# Nanobody substitutions against a Helicobacter thioesterase domain-containing protein

Target, a thioesterase domain-containing protein from Helicobacter: MYQTRIYYEDTDCGGIVYHSNYLKYCERARSEWFFSQGILPQQNNIGFVVKNMTLDFLSPAKLGDLLTIHTEILEQKNVSITLKQTILRDSLQKNSLEKSDSKPIFTAIITLVCLESTTQRITKIPQWAKEIFQISH

Starting nanobody, numbered sequentially along the chain: QVQLVESGGGLVQAGGSLRLSCAASGSISNANNMGWYRQAPGKQRELVAAILLRGIIIYADSVKGRFTLSRDNAKNTVYLQMNSLKPEDTAVYYCNVYRGTSYWGQGTQVTVSS

Modelled complex:
């Protein structure tokens, strides 16, 4: 699981996280599966790109919130992988009467496809990536 | 500070074998990831094999079944046994240790002639 703090740069003029930034946090979370092992997620001319996403924006995040991104594998095929990414919020400025709980503020179903980076052609997920998915799951 | 010394490179005929060694010294433990990358002239450095978390070993698909990575934790040394070598395996082979960041050796040349 990956965590990030919300800073000024993450928020819009309305004081909440601009909706597209949730996708950046999701990308960082799944990239950290590789980086935590010292391995680039683009390796040996193989990389992953988003094929499609289904997104639910459930609650806004604000300056100072700590977000936790959970990533689980829903399906792994020969050339693609489908993930569920869930974002939980822990607010720095909680009301003293509020019960602290971690309800999802954002969910995504994301399908990534494996590409050969120089040709942009779909290719088989390599063994090294499959093993990292296994470790991280 | 981590220091890496590679050895075992050389010239070999296609179909032959070589064994590379990488000894690590300095602030390293057996929990750190270790492995091998290679770079041919004009190409990007590519992953060959690595030992990851919990001893999981990964291989590039191009070397799987031909190369075997092993580790001697007592000596902080990783070995790459390279069998059935092909001309396309010709490259400088670099030892890598990951500990929050990557440390690299100076490289050892492997040349596979047809």
């Amino acid at each position: 699981m990956y965590q990030t703090r919300i800073y000024y740069e993450d928020t819009d003029c309305g004081g909440i996280v601009y909706h597209s930034n949730y996708l950046k946090y999701c990308e960082r979370a799944r990239s950290e599966w590789f980086f935590s092992q010292g391995i680039l997620p683009q390796q040996n001319n193989i990389g992953f790109v988003v094929k499609n996403m289904t997104l639910d924006f459930l609650s806004p995040a604000k300056l100072g919130d700590l977000l936790t991104i959970h990533t689980e594998i829903l399906e792994q095929k020969n050339v693609s992988i489908t993930l569920k990414q869930t974002i939980l919020r822990d607010s720095l400025q909680k009301n003293s009467l509020e019960k602290s709980d971690s309800k999802p503020i954002f969910t995504a179903i994301i399908t990534l496809v494996c590409l050969e980076s120089t040709t942009q052609r779909i290719t088989k997920i390599p063994q090294w990536a499959k093993e990292i998915f296994q470790i991280s799951h | 500070q981590v220091q890496l010394v590679e050895s075992g490179g050389g010239l070999v005929q296609a179909g032959g074998s070589l064994r590379l060694s990488c000894a690590a010294s300095g602030s390293i433990s057996n929990a750190n990831n270790m492995g091998w990358y290679r770079q041919a002239p004009g190409k990007q450095r590519e992953l060959v094999a690595a030992i990851l978390l919990r001893g999981i070993i990964i291989y590039a698909d191009s070397v799987k079944g031909r190369f075997t990575l092993s580790r001697d934790n007592a000596k902080n040394t990783v070995y790459l046994q390279m069998n059935s070598l092909k001309p396309e395996d010709t490259a400088v082979y670099y030892c890598n240790v990951y500990r929050g960041t990557s440390y690299w050796g100076q490289g050892t040349q492997v040349t596979v002639s047809s």

All structures and binding outcomes here are computed predictions, not experimental measurements.

## I58F

Problem: In the binder's CDR2, Ile58 rests against target Ile39, Trp128 and Glu131. What happens with phenylalanine there?

Solution: The modelled interface deteriorates sharply, and no reliable binding pose emerges. The rigid ring may be too bulky for this space. The starting sequence remains the working design.

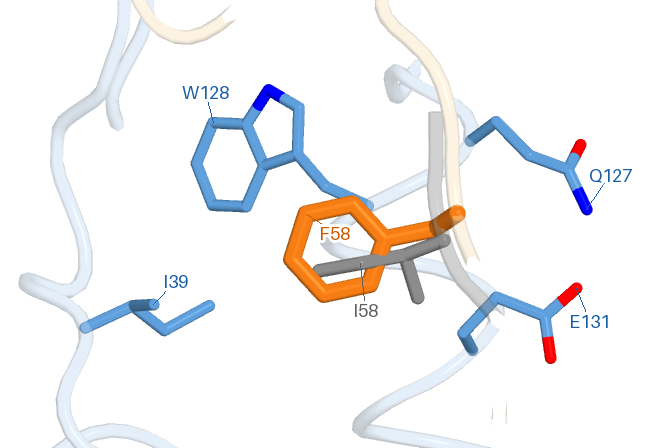
I58F near target Ile39, Gln127, Trp128 and Glu131, with the old side chain gray, the new one orange and the target blue, as in all close-ups. Each close-up shows one of several predicted models, with close polar atoms joined by dashes; some don't hold up in repeat predictions, and the text doesn't count them.

## N33H

Problem: Binder Asn33, in CDR1, hydrogen-bonds to the backbone and side chain of target Gln37. How does histidine compare?

Solution: Computed binding goes down, so Asn33 stays. His33 leans on target Ile39, and binder Asn32 gains a hydrogen bond to the target's Ser36 backbone. Neither seems to make up for the lost bonds to Gln37.

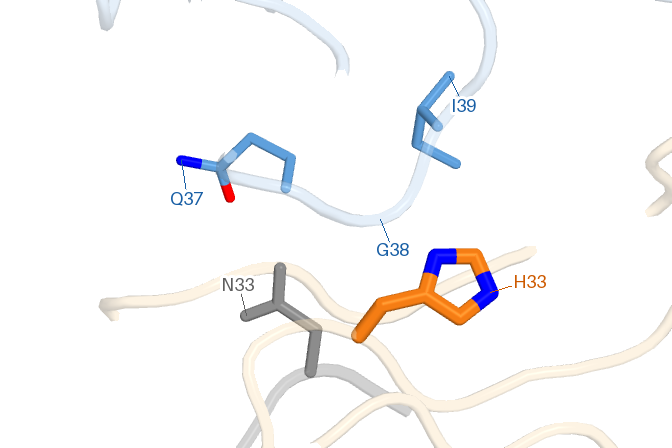
N33H beside target Gln37, Gly38 and Ile39.

## S102D

Problem: Ser102, in the binder's CDR3, has no consistent contact with the target. What does aspartate do here?

Solution: The substitution is predicted to be highly damaging and is discarded. The mutant cannot be placed on the target with confidence. The contacts offer no explanation, though the new charge might disturb CDR3.

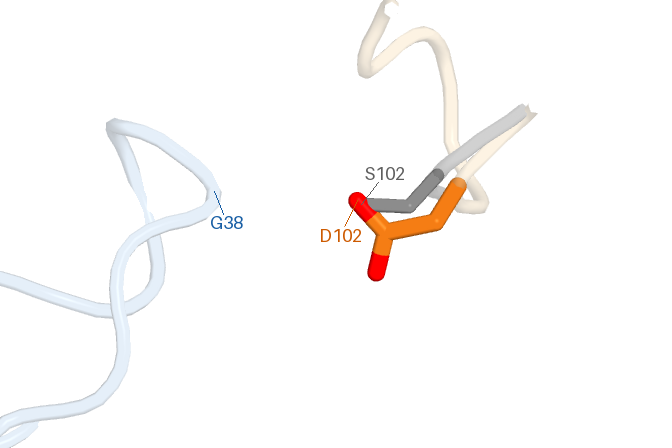
S102D overlaid on the earlier design's pose, with target Gly38.

## Y98R

Problem: Binder Tyr98, in CDR3, hydrogen-bonds to the backbone of target Phe35 and lies against Gln37 and Gly38. How does arginine fare?

Solution: It is expected to hurt badly, leaving no dependable pose. A flexible, charged side chain probably cannot reproduce tyrosine's flat face and well-placed hydroxyl. Tyr98 is retained.

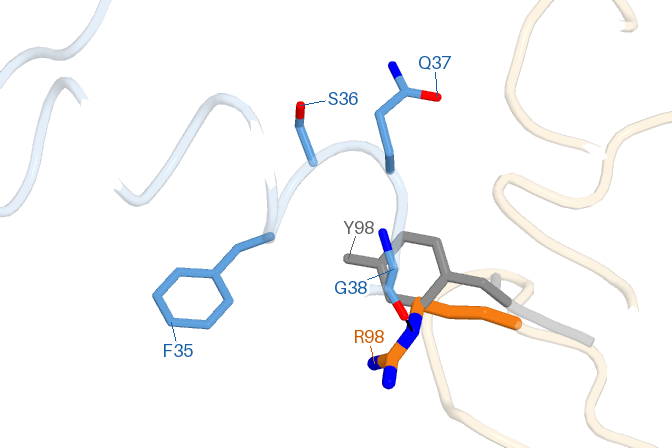
Y98R near target Phe35, Ser36, Gln37 and Gly38.

## I58V

Problem: What follows when binder Ile58, which touches target Ile39, Trp128 and Glu131, is shortened to valine?

Solution: Valine is predicted to be tolerated, with no clear change, and the working design keeps Ile58. Val58 still meets Trp128 and Glu131 but trades Ile39 for Gln127. Binder Lys64 loses contact with Gln127, while binder Asn32 gains a hydrogen bond to the target's Ser36 backbone. These shifts may roughly cancel.

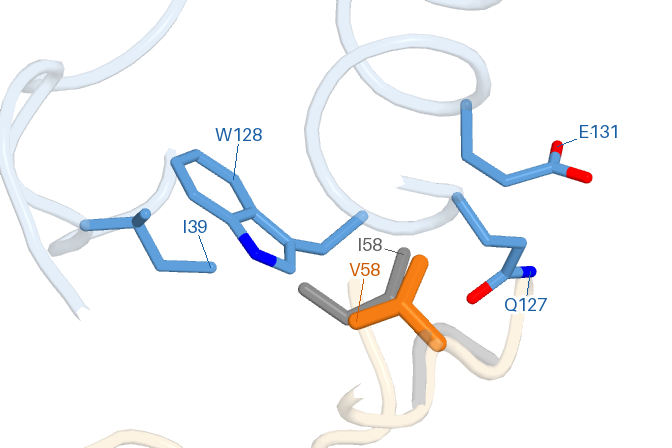
I58V among target Ile39, Gln127, Trp128 and Glu131.

## L53R

Problem: The only contact of binder Leu53, in CDR2, is a hydrogen bond from its backbone to target Gln37. What is the effect of arginine?

Solution: The modelled interface improves, and this mutant becomes the working design. Arg53 preserves that bond, lies along target Gln37 and Ile135, and hydrogen-bonds to the Ile135 backbone. Its length and polar tip probably let it use surface that leucine leaves unengaged.

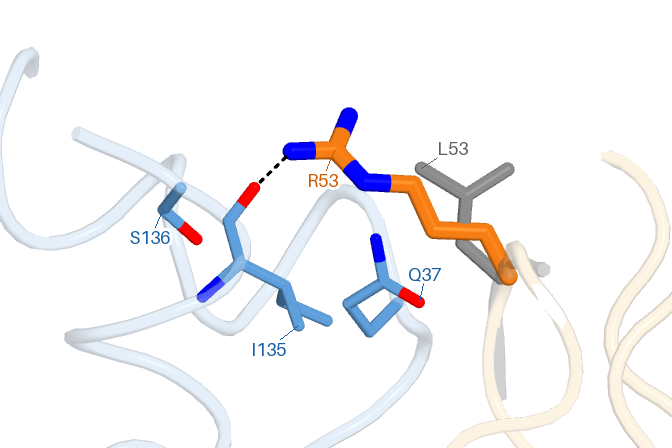
L53R beside target Gln37, Ile135 and Ser136.

## I58N

Problem: How does polar asparagine compare with binder Ile58 against target Ile39, Trp128 and Glu131?

Solution: Computed binding drops steeply, and the pose becomes uncertain. Asparagine is close to isoleucine in size, so the likely cost is burying an amide against nonpolar Ile39 and Trp128. Ile58 stays.

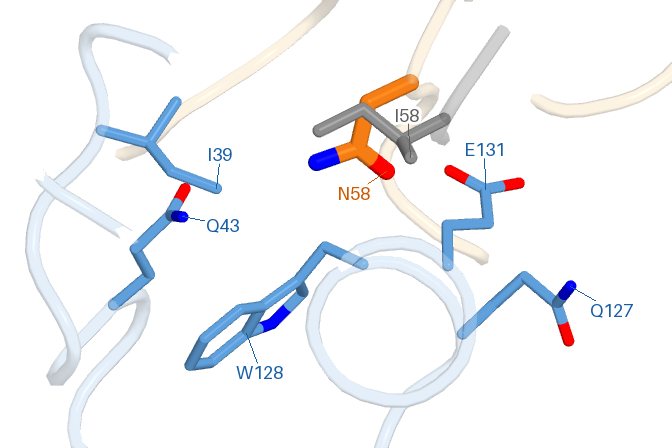
I58N with target Ile39, Gln43, Gln127, Trp128 and Glu131.

## R53V

Problem: Binder Arg53 touches and hydrogen-bonds to target Gln37 and Ile135. What does valine change?

Solution: The substitution is computed to be strongly unfavorable, so Arg53 remains. Val53 still touches Gln37 and Ile135, and binder Glu46 now meets target Asn44, but the hydrogen bonds at position 53 vanish. Valine has no polar tip, and its branching near the main chain may disrupt the backbone bond that leucine and arginine share.

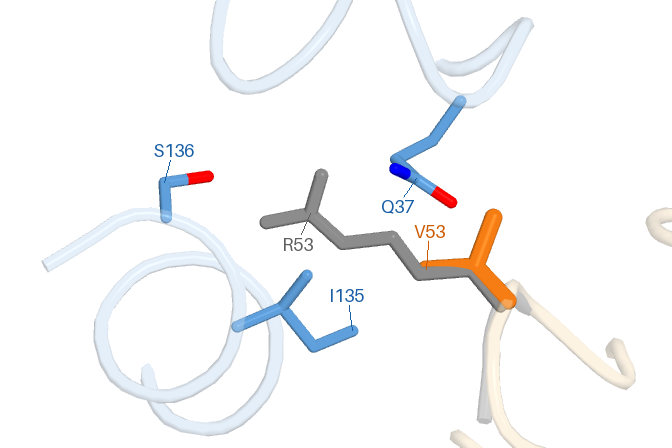
R53V near target Gln37, Ile135 and Ser136.

## L52I

Problem: Binder Leu52, in CDR2, sits against target Gln37, Ile132 and Ile135. How does its isomer isoleucine do?

Solution: Isoleucine is predicted to be advantageous and joins Arg53 in the working design. Ile52 keeps Gln37 and Ile135 but loses Ile132, so the contacts do not explain the gain. Its shape may simply suit the loop better.

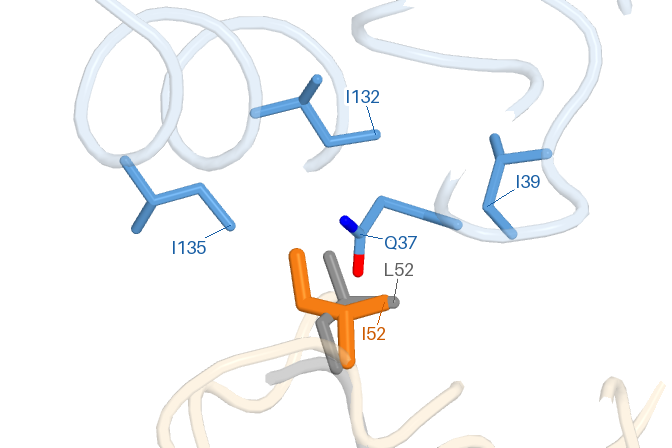
L52I with target Gln37, Ile39, Ile132 and Ile135.

## N33E

Problem: Binder Asn33 hydrogen-bonds to target Gln37. What happens with glutamate in its place?

Solution: The modelled interface deteriorates severely, with no trustworthy pose, and Asn33 is kept. Glutamate is longer, charged and unable to donate a side-chain hydrogen bond. Together with the histidine mutant, this suggests that the site favors a compact amide.

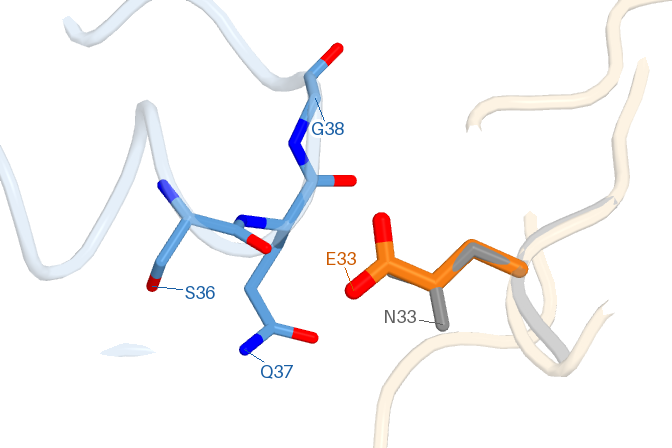
N33E overlaid on the earlier design's pose, with target Ser36, Gln37 and Gly38.

## Y98D

Problem: Binder Tyr98 covers target Gln37 and Gly38 and bonds to the Phe35 backbone. What results from aspartate?

Solution: Computed binding falls a long way, and the mutant is dropped. Asp98 touches only Gly38, probably being too short to reach further. Binder Asn33 loses its bond to the Gln37 side chain while gaining one to the Gly38 backbone, and binder Arg53 lets go of target Ile135. The disturbance thus appears to spread to the other loops.

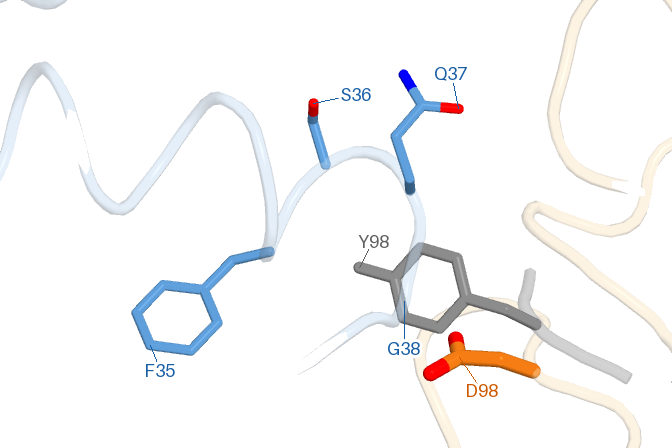
Y98D beside target Phe35, Ser36, Gln37 and Gly38.

## Y98H

Problem: How does histidine's smaller ring compare with binder Tyr98 at target Phe35, Gln37 and Gly38?

Solution: Histidine is expected to hurt, though less than arginine or aspartate, and Tyr98 stays. His98 keeps the packing on Gln37 and Gly38 but misses the Phe35 hydrogen bond. New hydrogen bonds link binder Tyr37 to the target's Gly38 backbone, binder Glu46 to target Asn44, and the binder's Leu47 backbone to target Gln43, without making up the difference. Tyrosine's ring and hydroxyl both seem to matter.

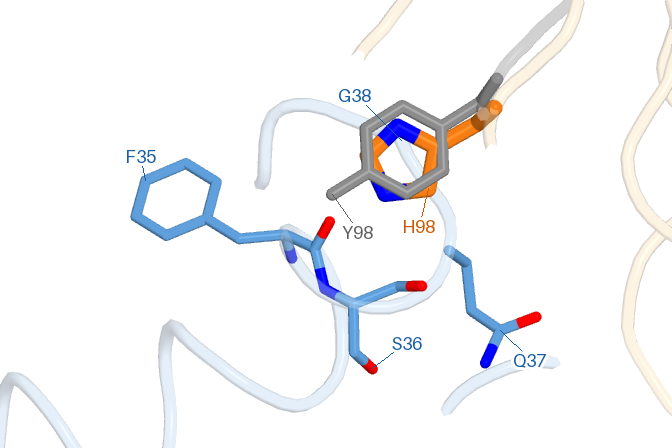
Y98H near target Phe35, Ser36, Gln37 and Gly38.

## I58Y

Problem: What does tyrosine do in place of binder Ile58, next to target Ile39, Trp128 and Glu131?

Solution: It is predicted to be very damaging and yields no convincing pose. As with phenylalanine, the ring probably crowds the site. The working design is unchanged.

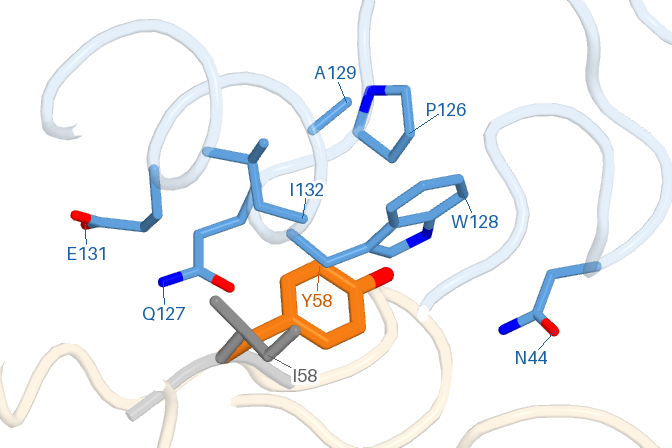
I58Y overlaid on the earlier design's pose, with target Asn44, Pro126, Gln127, Trp128, Ala129, Glu131 and Ile132.

## I58L

Problem: Leucine branches further from the backbone than binder Ile58 does. How does it fare against target Ile39, Trp128 and Glu131?

Solution: Computed binding goes up, and Leu58 enters the working design. It holds those contacts and also reaches target Ile132, while the backbone of binder Ile57 gains a hydrogen bond to target Gln127. Leucine seems to fill the site more fully than isoleucine or valine, without aromatic bulk or polarity.

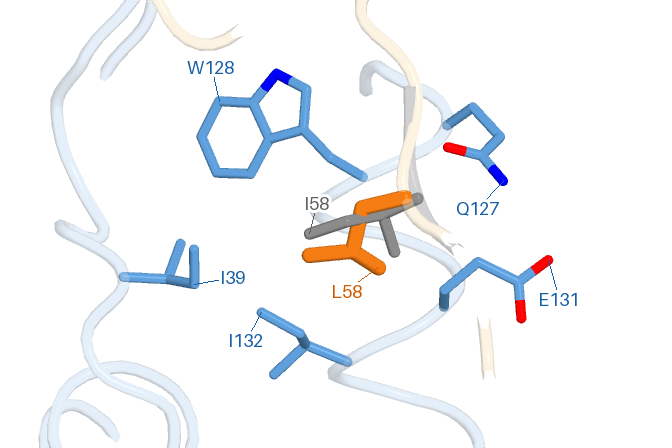
I58L among target Ile39, Gln127, Trp128, Glu131 and Ile132.

## R53L

Problem: Binder Arg53 engages target Gln37 and Ile135. With Ile52 and Leu58 in place, what does restoring leucine do?

Solution: The reversal is computed to be unfavorable, so Arg53 is kept. Leu53 retains only its backbone bond to Gln37. Arginine's extra contacts apparently still count in this altered loop.

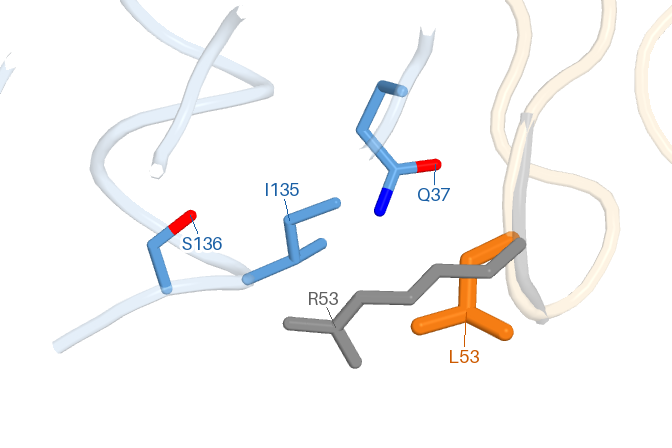
R53L beside target Gln37, Ile135 and Ser136.

## The final design

The best design overall carries L52I, L53R and I58L, all in CDR2. It is predicted to bind far better than the starting nanobody, and its interface is modelled with confidence.

Final sequence: QVQLVESGGGLVQAGGSLRLSCAASGSISNANNMGWYRQAPGKQRELVAAIIRRGIILYADSVKGRFTLSRDNAKNTVYLQMNSLKPEDTAVYYCNVYRGTSYWGQGTQVTVSS

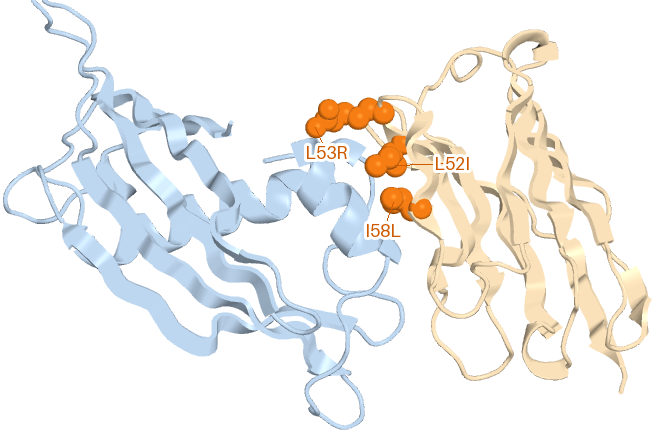
The final complex, with the target pale blue, the binder pale orange and the side chains that differ from the start as orange spheres.

## What this target wants from a binder

Around target Gln37, the predictions favor precise hydrogen bonding. That means a compact asparagine at binder position 33, a tyrosine at 98 that reaches the Phe35 backbone, and a long arginine at 53 that links Gln37 to Ile135.

Against target Ile39, Trp128, Glu131, Ile132 and Ile135, they favor medium-sized aliphatic side chains, with isoleucine at binder position 52 and leucine at 58. Binder Ile56 also packs here, while Leu47 meets target Gln43, Asn44 and Trp128, and Ile57, Tyr59, Asp61 and Lys64 gather around target Gln127. These supporting positions are untested.

The predictions argue against aromatic rings or asparagine at binder position 58, valine or leucine at 53, and histidine or glutamate at 33. They also disfavor arginine, aspartate or histidine at 98, and aspartate at 102, even though the serine there has no lasting contact with the target.